Insulin-like growth factor-binding protein 5 is a human protein that binds insulin-like growth factors and regulates their availability. The target here was its thyroglobulin type-1 domain, at a site made of a helix, the long loop after it and part of a nearby strand.

Target sequence: QGPCRRHMEASLQELKASPRMVPRAVYLPNCDRKGFYKRKQCKPSRGRKRGICWCVDKYGMKLPGMEYVDGDFQC

The starting design, a 73-residue minibinder with three helices: SGAERAELRRVQREARGVIRAFIRKQKREMRAAGMSAEETAREAQVISENLMAYVGQADTDDLLVVIRVLRQN

Co-folded model of the target and the binder:
């Protein structure tokens, strides 16, 4: 199982185990079919309608660049 | 492809159903832990919004993981 898929499962298990820990935004990574990170990652922003996105390599390491509000863009 | 998009929509629908059931369970646990109805609704809404936003941006393989994990006890 690839690193992104393991990260995703761990995040979901944390959410299940902590019903009162809601104030922390839950980040679920976007994975490709092989379980590696997709280049575009997005997370919801508490209090915002739109999510925040950034670019990563296939191992989830953040690439140089700004975070930006989710929209029609390409990493 | 049209077949891939149709499969994505089908899996999205299943994931949303699983999320709704999961949220109902979480609300019961919050109430059992002593949270008020108002507190419970507010916190459950945050979780629901986060998960539903993810469904809108995830591909099929991600959603299958969500379905599997959230159905587990």

Each variant was made from the best design so far, called the parent, and its mutations were carried forward only if it improved on that parent. All structures and outcomes came from comparing computed models, and none was measured.

The first variant, Q72Y, changed a glutamine in the binder's tail whose backbone hydrogen-bonded to target Lys16. Predicted affinity probably went down. Tyrosine kept the bond, while elsewhere binder Ile47 traded target Leu15 for Met21. The contacts at the mutated position offered no clear explanation.

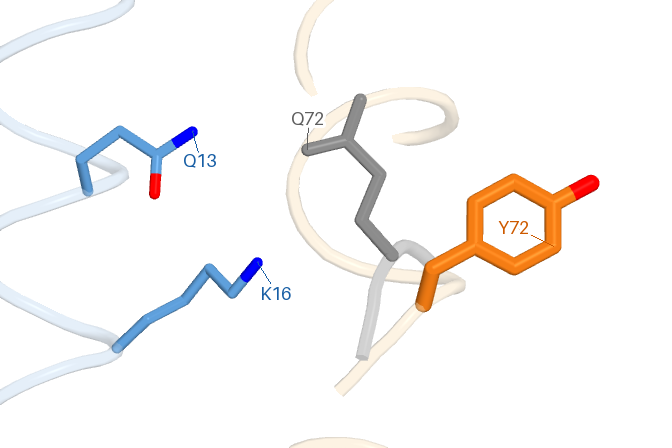
Q72Y beside target Gln13 and Lys16, with the old side chain in gray, the new one in orange and target residues in blue. Only one of the repeated predictions is pictured each time, with dashes for its possible hydrogen bonds; some don't hold up in repeat predictions, and the text doesn't count them.

Q72E put a negative charge at the same position, next to target Lys16. The prediction showed no real departure from the parent. Glutamate kept the backbone bond but formed no salt bridge with the lysine, which may be why the charge added nothing.

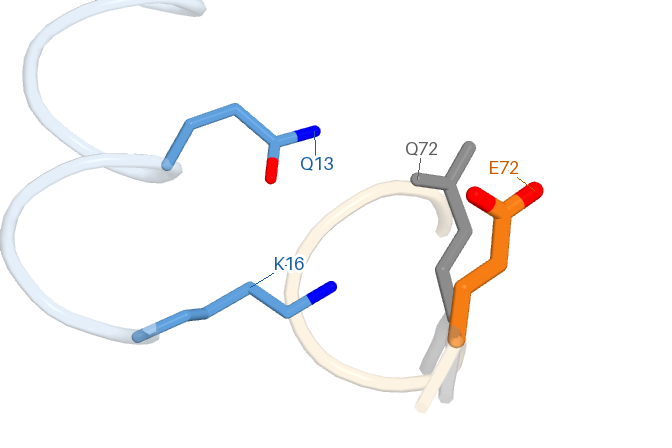
Q72E with target Gln13 and Lys16.

Y54V shrank a tyrosine on binder helix 2 that lay against target Met8 and Leu28 and hydrogen-bonded to the backbone of Pro29. Introducing it lowered the predicted affinity. Of those three partners, valine reached only Leu28. The lost contacts may have mattered, as may the awkward fit of a β-branched side chain in a helix.

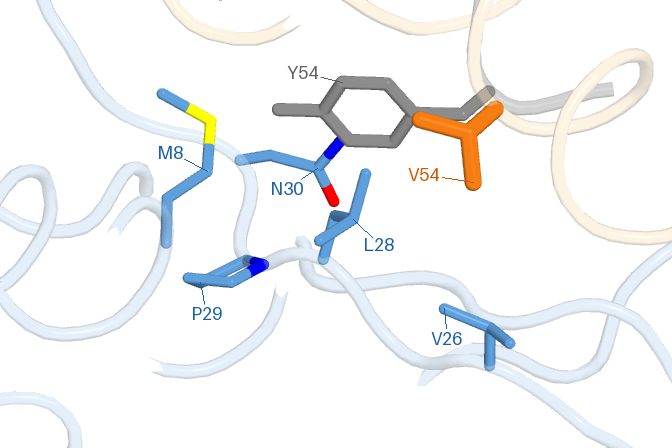
Y54V among target Met8, Val26, Leu28, Pro29 and Asn30.

E43T replaced a helix 2 glutamate that rested on Val22 in the target's long loop. In the models, this binder roughly matched the parent. Threonine touched target Met21 and Pro23 instead, and with other contacts both gained and lost, the exchange appeared to be an even one.

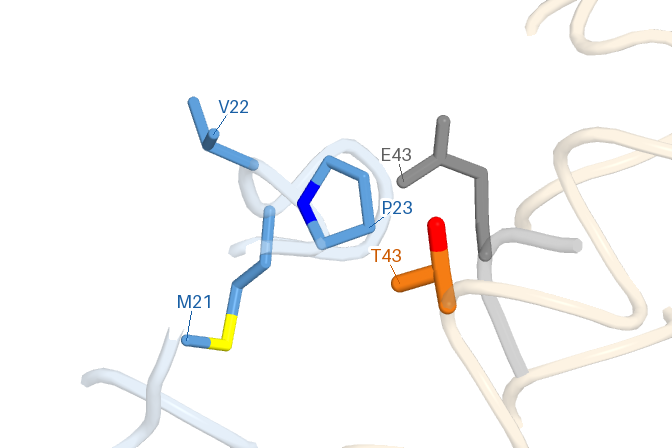
E43T next to target Met21, Val22 and Pro23.

I47F and V65N came together. Binder Ile47, on helix 2, had touched target Leu15 and Val22, while binder Val65, on helix 3, sat against target Arg5 and Met8. Binding was expected to be weaker than the parent's. The phenylalanine added target Pro19, and the asparagine hydrogen-bonded to target Arg5 and the backbones of Cys31 and Asp32. However, the binder shifted, and its Phe22 and Leu51 both left target Leu15. That hydrophobic loss may have outweighed the new bonds, though neither mutation could be blamed alone.

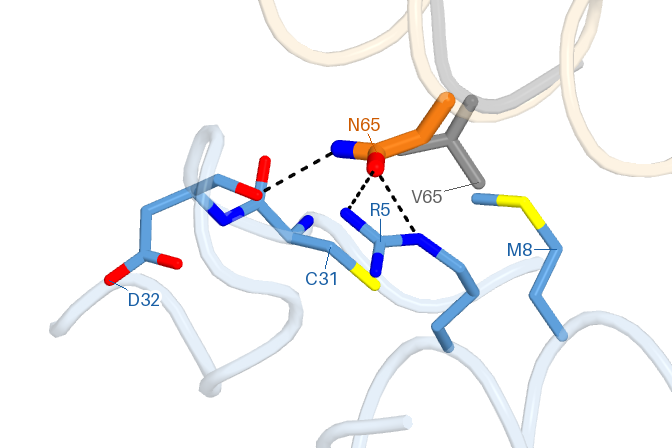
V65N with target Arg5, Met8, Cys31 and Asp32, with the old binder superimposed on the new pose.

N50D altered an asparagine in the middle of helix 2 that hydrogen-bonded to the backbone of target Val26 and touched Pro44. The mutation was expected to improve binding, and this variant became the parent. Aspartate preserved both interactions and also packed against Val26. It has nearly the same shape as asparagine, so it plausibly kept the fit while adding a charge suited to an arginine-rich target.

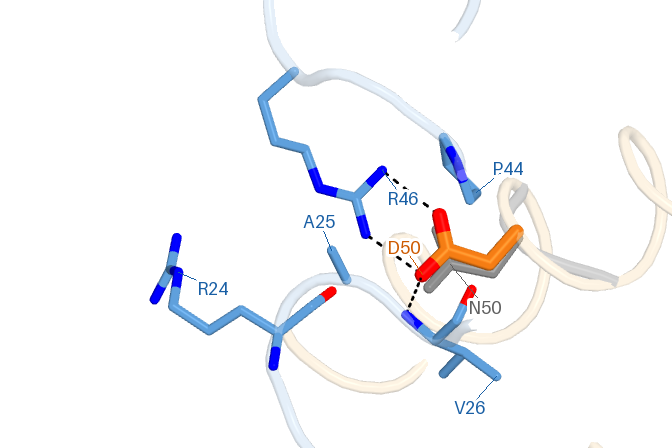
N50D among target Arg24, Ala25, Val26, Pro44 and Arg46.

F22L trimmed a helix 1 phenylalanine that leaned on target Leu15 and Lys16. Predicted affinity stayed about the same. Leucine reached both residues, suggesting that a hydrophobic side chain could do this job without an aromatic ring.

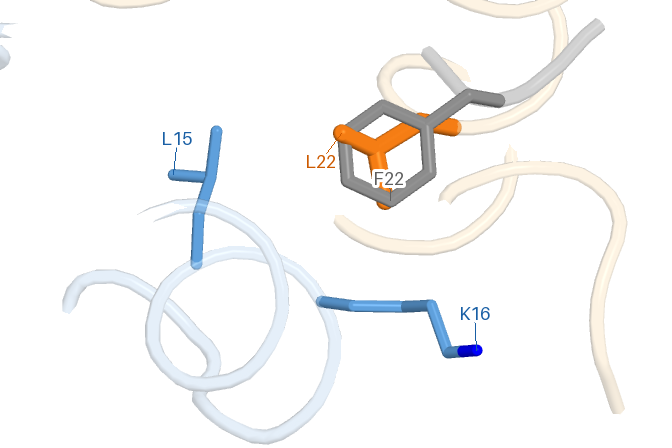
F22L against target Leu15 and Lys16.

E43T was then paired with Q57M, farther along helix 2. In this parent, binder Glu43 only grazed target Arg24, and binder Gln57 hardly reached target Asn30 and Cys42. The prediction was an improvement over the parent, so both mutations were kept. Threonine settled against target Arg20, Val22 and Pro23, methionine met target Cys42, and binder Ala53 gained target Pro44. Two loosely engaged polar residues had given way to closer packing, a likely source of the gain. The earlier neutral result for E43T hinted at a role for the methionine, but it came from a different parent.

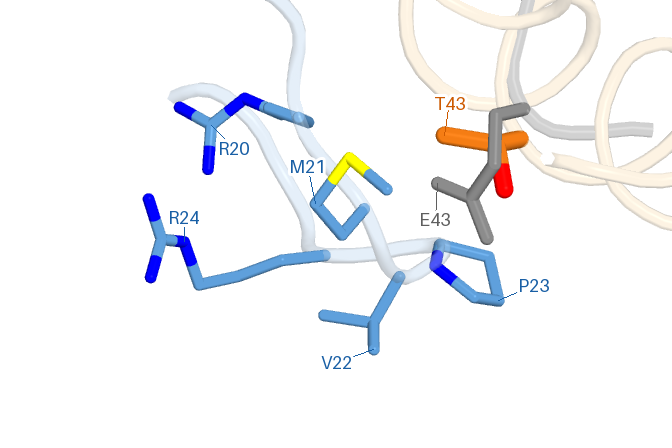
E43T along the target loop from Arg20 to Arg24.

The next variant combined T43D with D61M. Binder Thr43 had covered target Arg20, Val22 and Pro23, whereas binder Asp61, on helix 3, only brushed target Arg5 and Arg33. Introducing the pair lowered the computed affinity. The new aspartate formed a salt bridge with target Arg24 but kept only Val22 of the old partners, and the methionine found almost nothing to touch. Binder Asp50 also lost a salt bridge to target Arg46, and binder Met57 left target Cys42. One new charge pair apparently could not cover these losses.

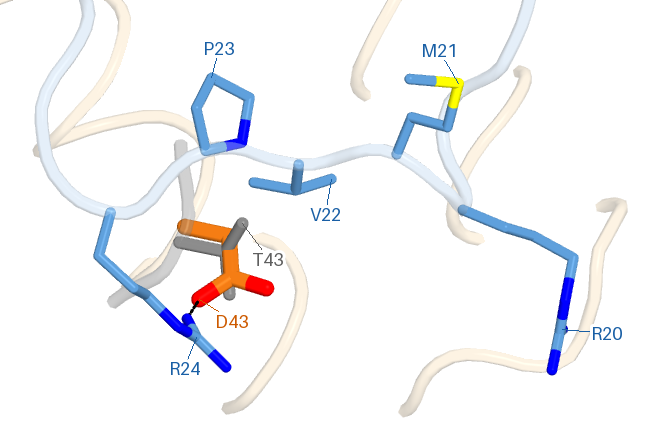
T43D with target Arg20, Met21, Val22, Pro23 and Arg24.

V46D placed an acid on helix 2 where valine had rested on target Pro23. This binder probably underperformed the parent in predicted binding. The aspartate made a salt bridge with target Arg46 in place of the proline contact, and binder Thr43, Ala53 and Met57 each lost a contact. Packing along this helix may have been worth more than the extra salt bridge.

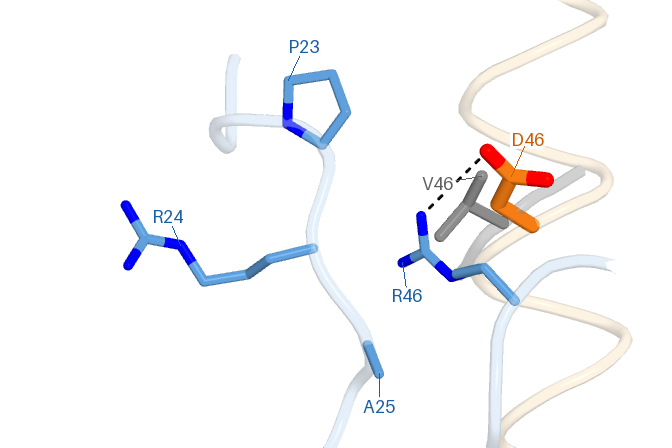
V46D near target Pro23, Arg24, Ala25 and Arg46.

E49S and L70D changed two helices at once. Binder Glu49, on helix 2, had formed a salt bridge with target Arg46, and binder Leu70, on helix 3, had lain against target Leu12 and Lys16. Binding was expected to be far weaker than the parent's. Serine made no lasting contact, aspartate scarcely reached Lys16, and binder Ile47 and Leu51 both came off target Leu15. Breaking a salt bridge and putting a charge beside a hydrophobic patch could each be costly, and their shares could not be separated.

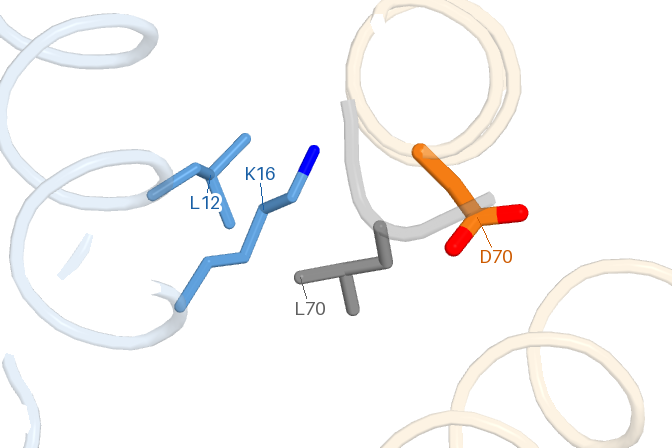
L70D beside target Leu12 and Lys16.

D59A removed an aspartate, in the loop between binder helices 2 and 3, that formed a salt bridge with target Lys38. It was predicted to weaken binding. Alanine had no stable partner, and binder Thr43, Ala53 and Met57 lost their contacts with target Arg20, Pro44 and Cys42, respectively. In this parent, the bridge may have helped keep helix 2 seated.

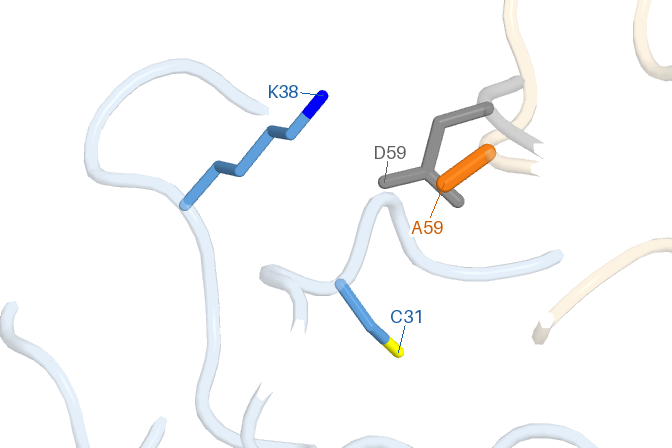
D59A with target Cys31 and Lys38.

V65Q and V69Y enlarged two helix 3 valines facing the target's helix. The first had touched target Arg5 and Met8. The second had touched target Glu9, Leu12 and Gln13, with a backbone hydrogen bond to Lys16. Predicted affinity probably fell. Glutamine kept its position's partners and tyrosine hydrogen-bonded to Gln13, but the Lys16 bond disappeared, and binder Ile47 and Leu51 lost target Leu15. The added bulk may have propped the helices apart.

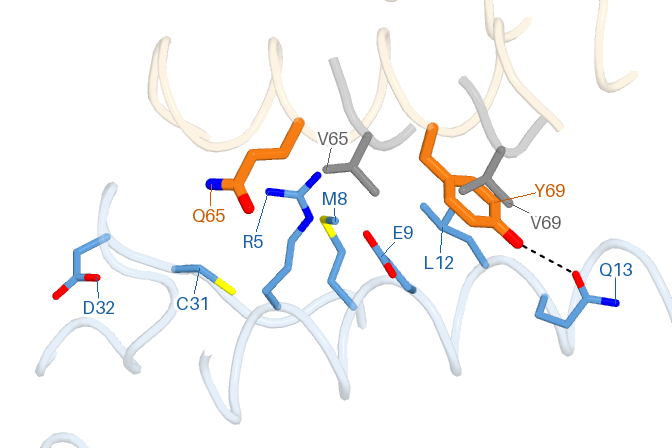
V65Q and V69Y with target Arg5, Met8, Glu9, Leu12, Gln13, Cys31 and Asp32.

Y54P put proline into helix 2, replacing the tyrosine that contacted target Met8, Leu28 and Pro29. Modelled binding showed little change from the parent. Proline made no consistent target contact, although binder Leu51 picked up target Leu28 and binder Asp62 reached target Cys31. These neighbors may have compensated, but proline usually strains a helix, and the contacts did not fully explain why it was tolerated.

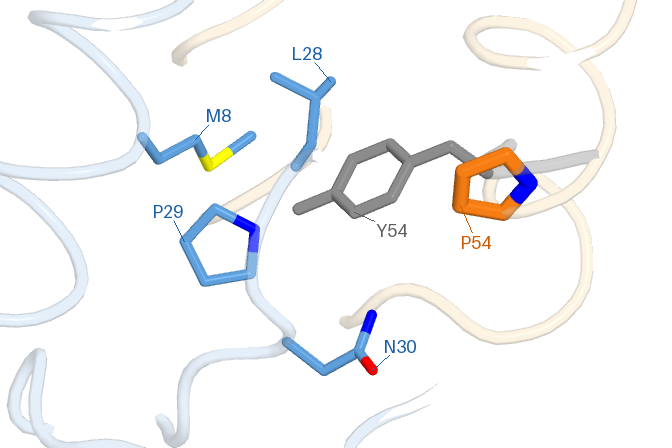
Y54P among target Met8, Leu28, Pro29 and Asn30.

Y54V was tried on this parent too, removing the same tyrosine from the same three target partners. Introducing it reduced the predicted affinity. Valine touched only target Pro44, binder Ile47 lost target Leu15, and binder Asp62 lost a salt bridge to target Arg5. Since proline had been tolerated, the missing ring could not be the whole story. Both valine variants separated Ile47 from Leu15, but so had the neutral F22L, leaving the cause uncertain.

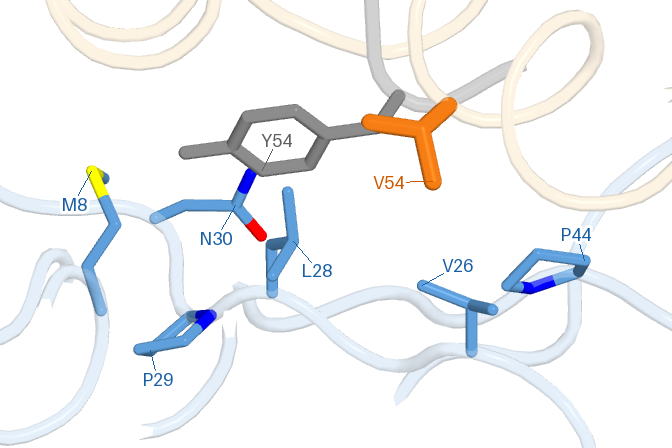
Y54V with target Met8, Val26, Leu28, Pro29, Asn30 and Pro44.

E39Q and D61H replaced two acids. Binder Glu39, on helix 2, had no regular partner, and binder Asp61 sat at the fringe of target Arg5 and Arg33. This binder was predicted to outbind the parent, and both mutations were carried forward. Glutamine hydrogen-bonded to the backbone of target Met21. Histidine bonded to the backbones of target Cys31 and Asp32 and packed against Asp32 and Arg33. The pair likely helped by gripping both ends of the long loop without sacrificing other contacts, though neither was tested alone.

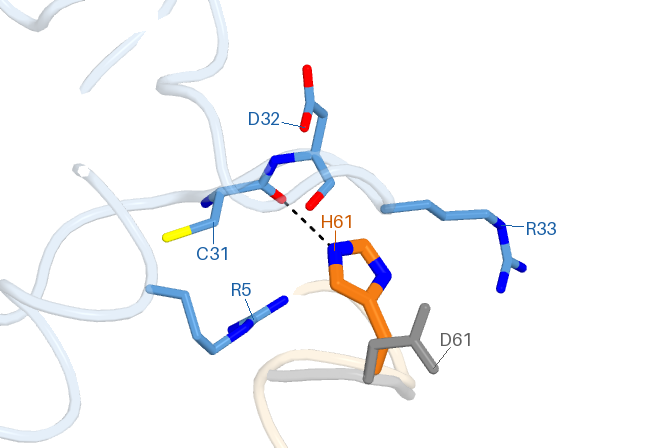
D61H beside target Arg5, Cys31, Asp32 and Arg33.

D59A was then made in the new parent, where the loop aspartate still paired with target Lys38. Binding was expected to be slightly stronger than the parent's, and the mutation was kept. Alanine only skimmed the lysine, so no new contact accounted for the gain. Perhaps binder His61 now anchored this region and made the salt bridge dispensable.

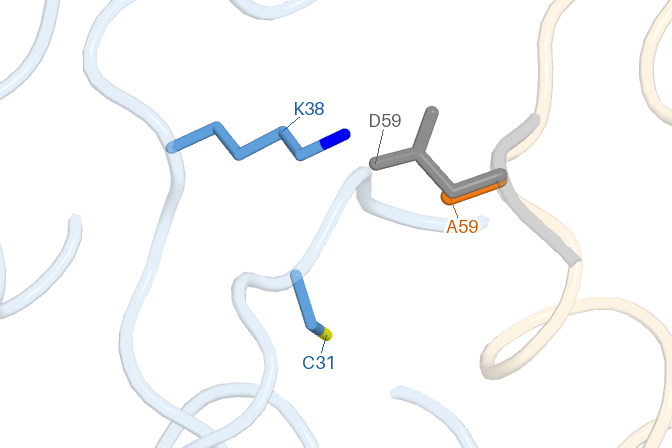
D59A near target Cys31 and Lys38.

That variant was the best overall. It carried E39Q, E43T, N50D, Q57M, D59A and D61H, had a confidently modelled interface, and was predicted to bind far better than the starting design.

Final sequence: SGAERAELRRVQREARGVIRAFIRKQKREMRAAGMSAEQTARTAQVISEDLMAYVGMAATHDLLVVIRVLRQN

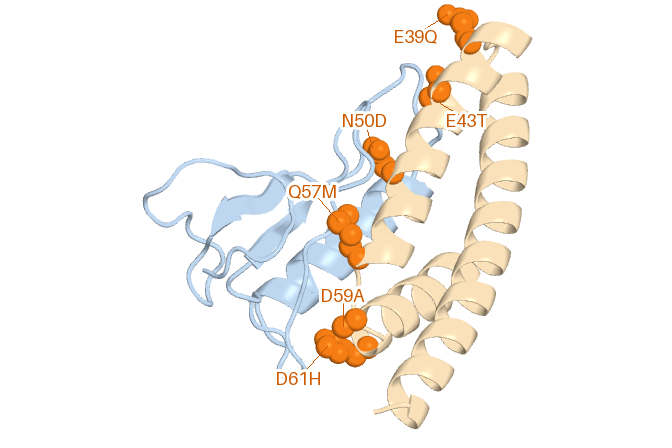
The final complex, with the target in pale blue, the binder in pale orange and side chains that differ from the start as orange spheres.

Overall, the predictions favored hydrophobic cover for the target's helix. Binder Phe22, Ile47 and Leu51 gathered around target Leu15, binder Val69 and Leu70 covered target Leu12, and binder Val65 met target Met8. Leucine served about as well at binder position 22. At position 54, tyrosine spanned target Met8 and Leu28, proline was tolerated and valine was disfavored.

Along the target's loop and strand, the models preferred close packing and hydrogen bonds to exposed backbone. The clearest single case was binder Asp50 against target Val26. Binder Thr43 and Met57 helped as a pair, packing around target Pro23 and Cys42, respectively. Binder Gln39 and His61 also helped together, although only the histidine's contacts persisted in the final model. The acid at binder position 59 was worth keeping until that pair was present.

The predictions argued against acids that bought a salt bridge at the expense of packing, as in the variants with aspartate at binder position 43 or, less certainly, 46. They also leaned against paired changes that made binder positions 47, 65 and 69 bulkier or more polar. Most of all, they disfavored removing the salt bridge at binder Glu49 while putting a charge in place of binder Leu70.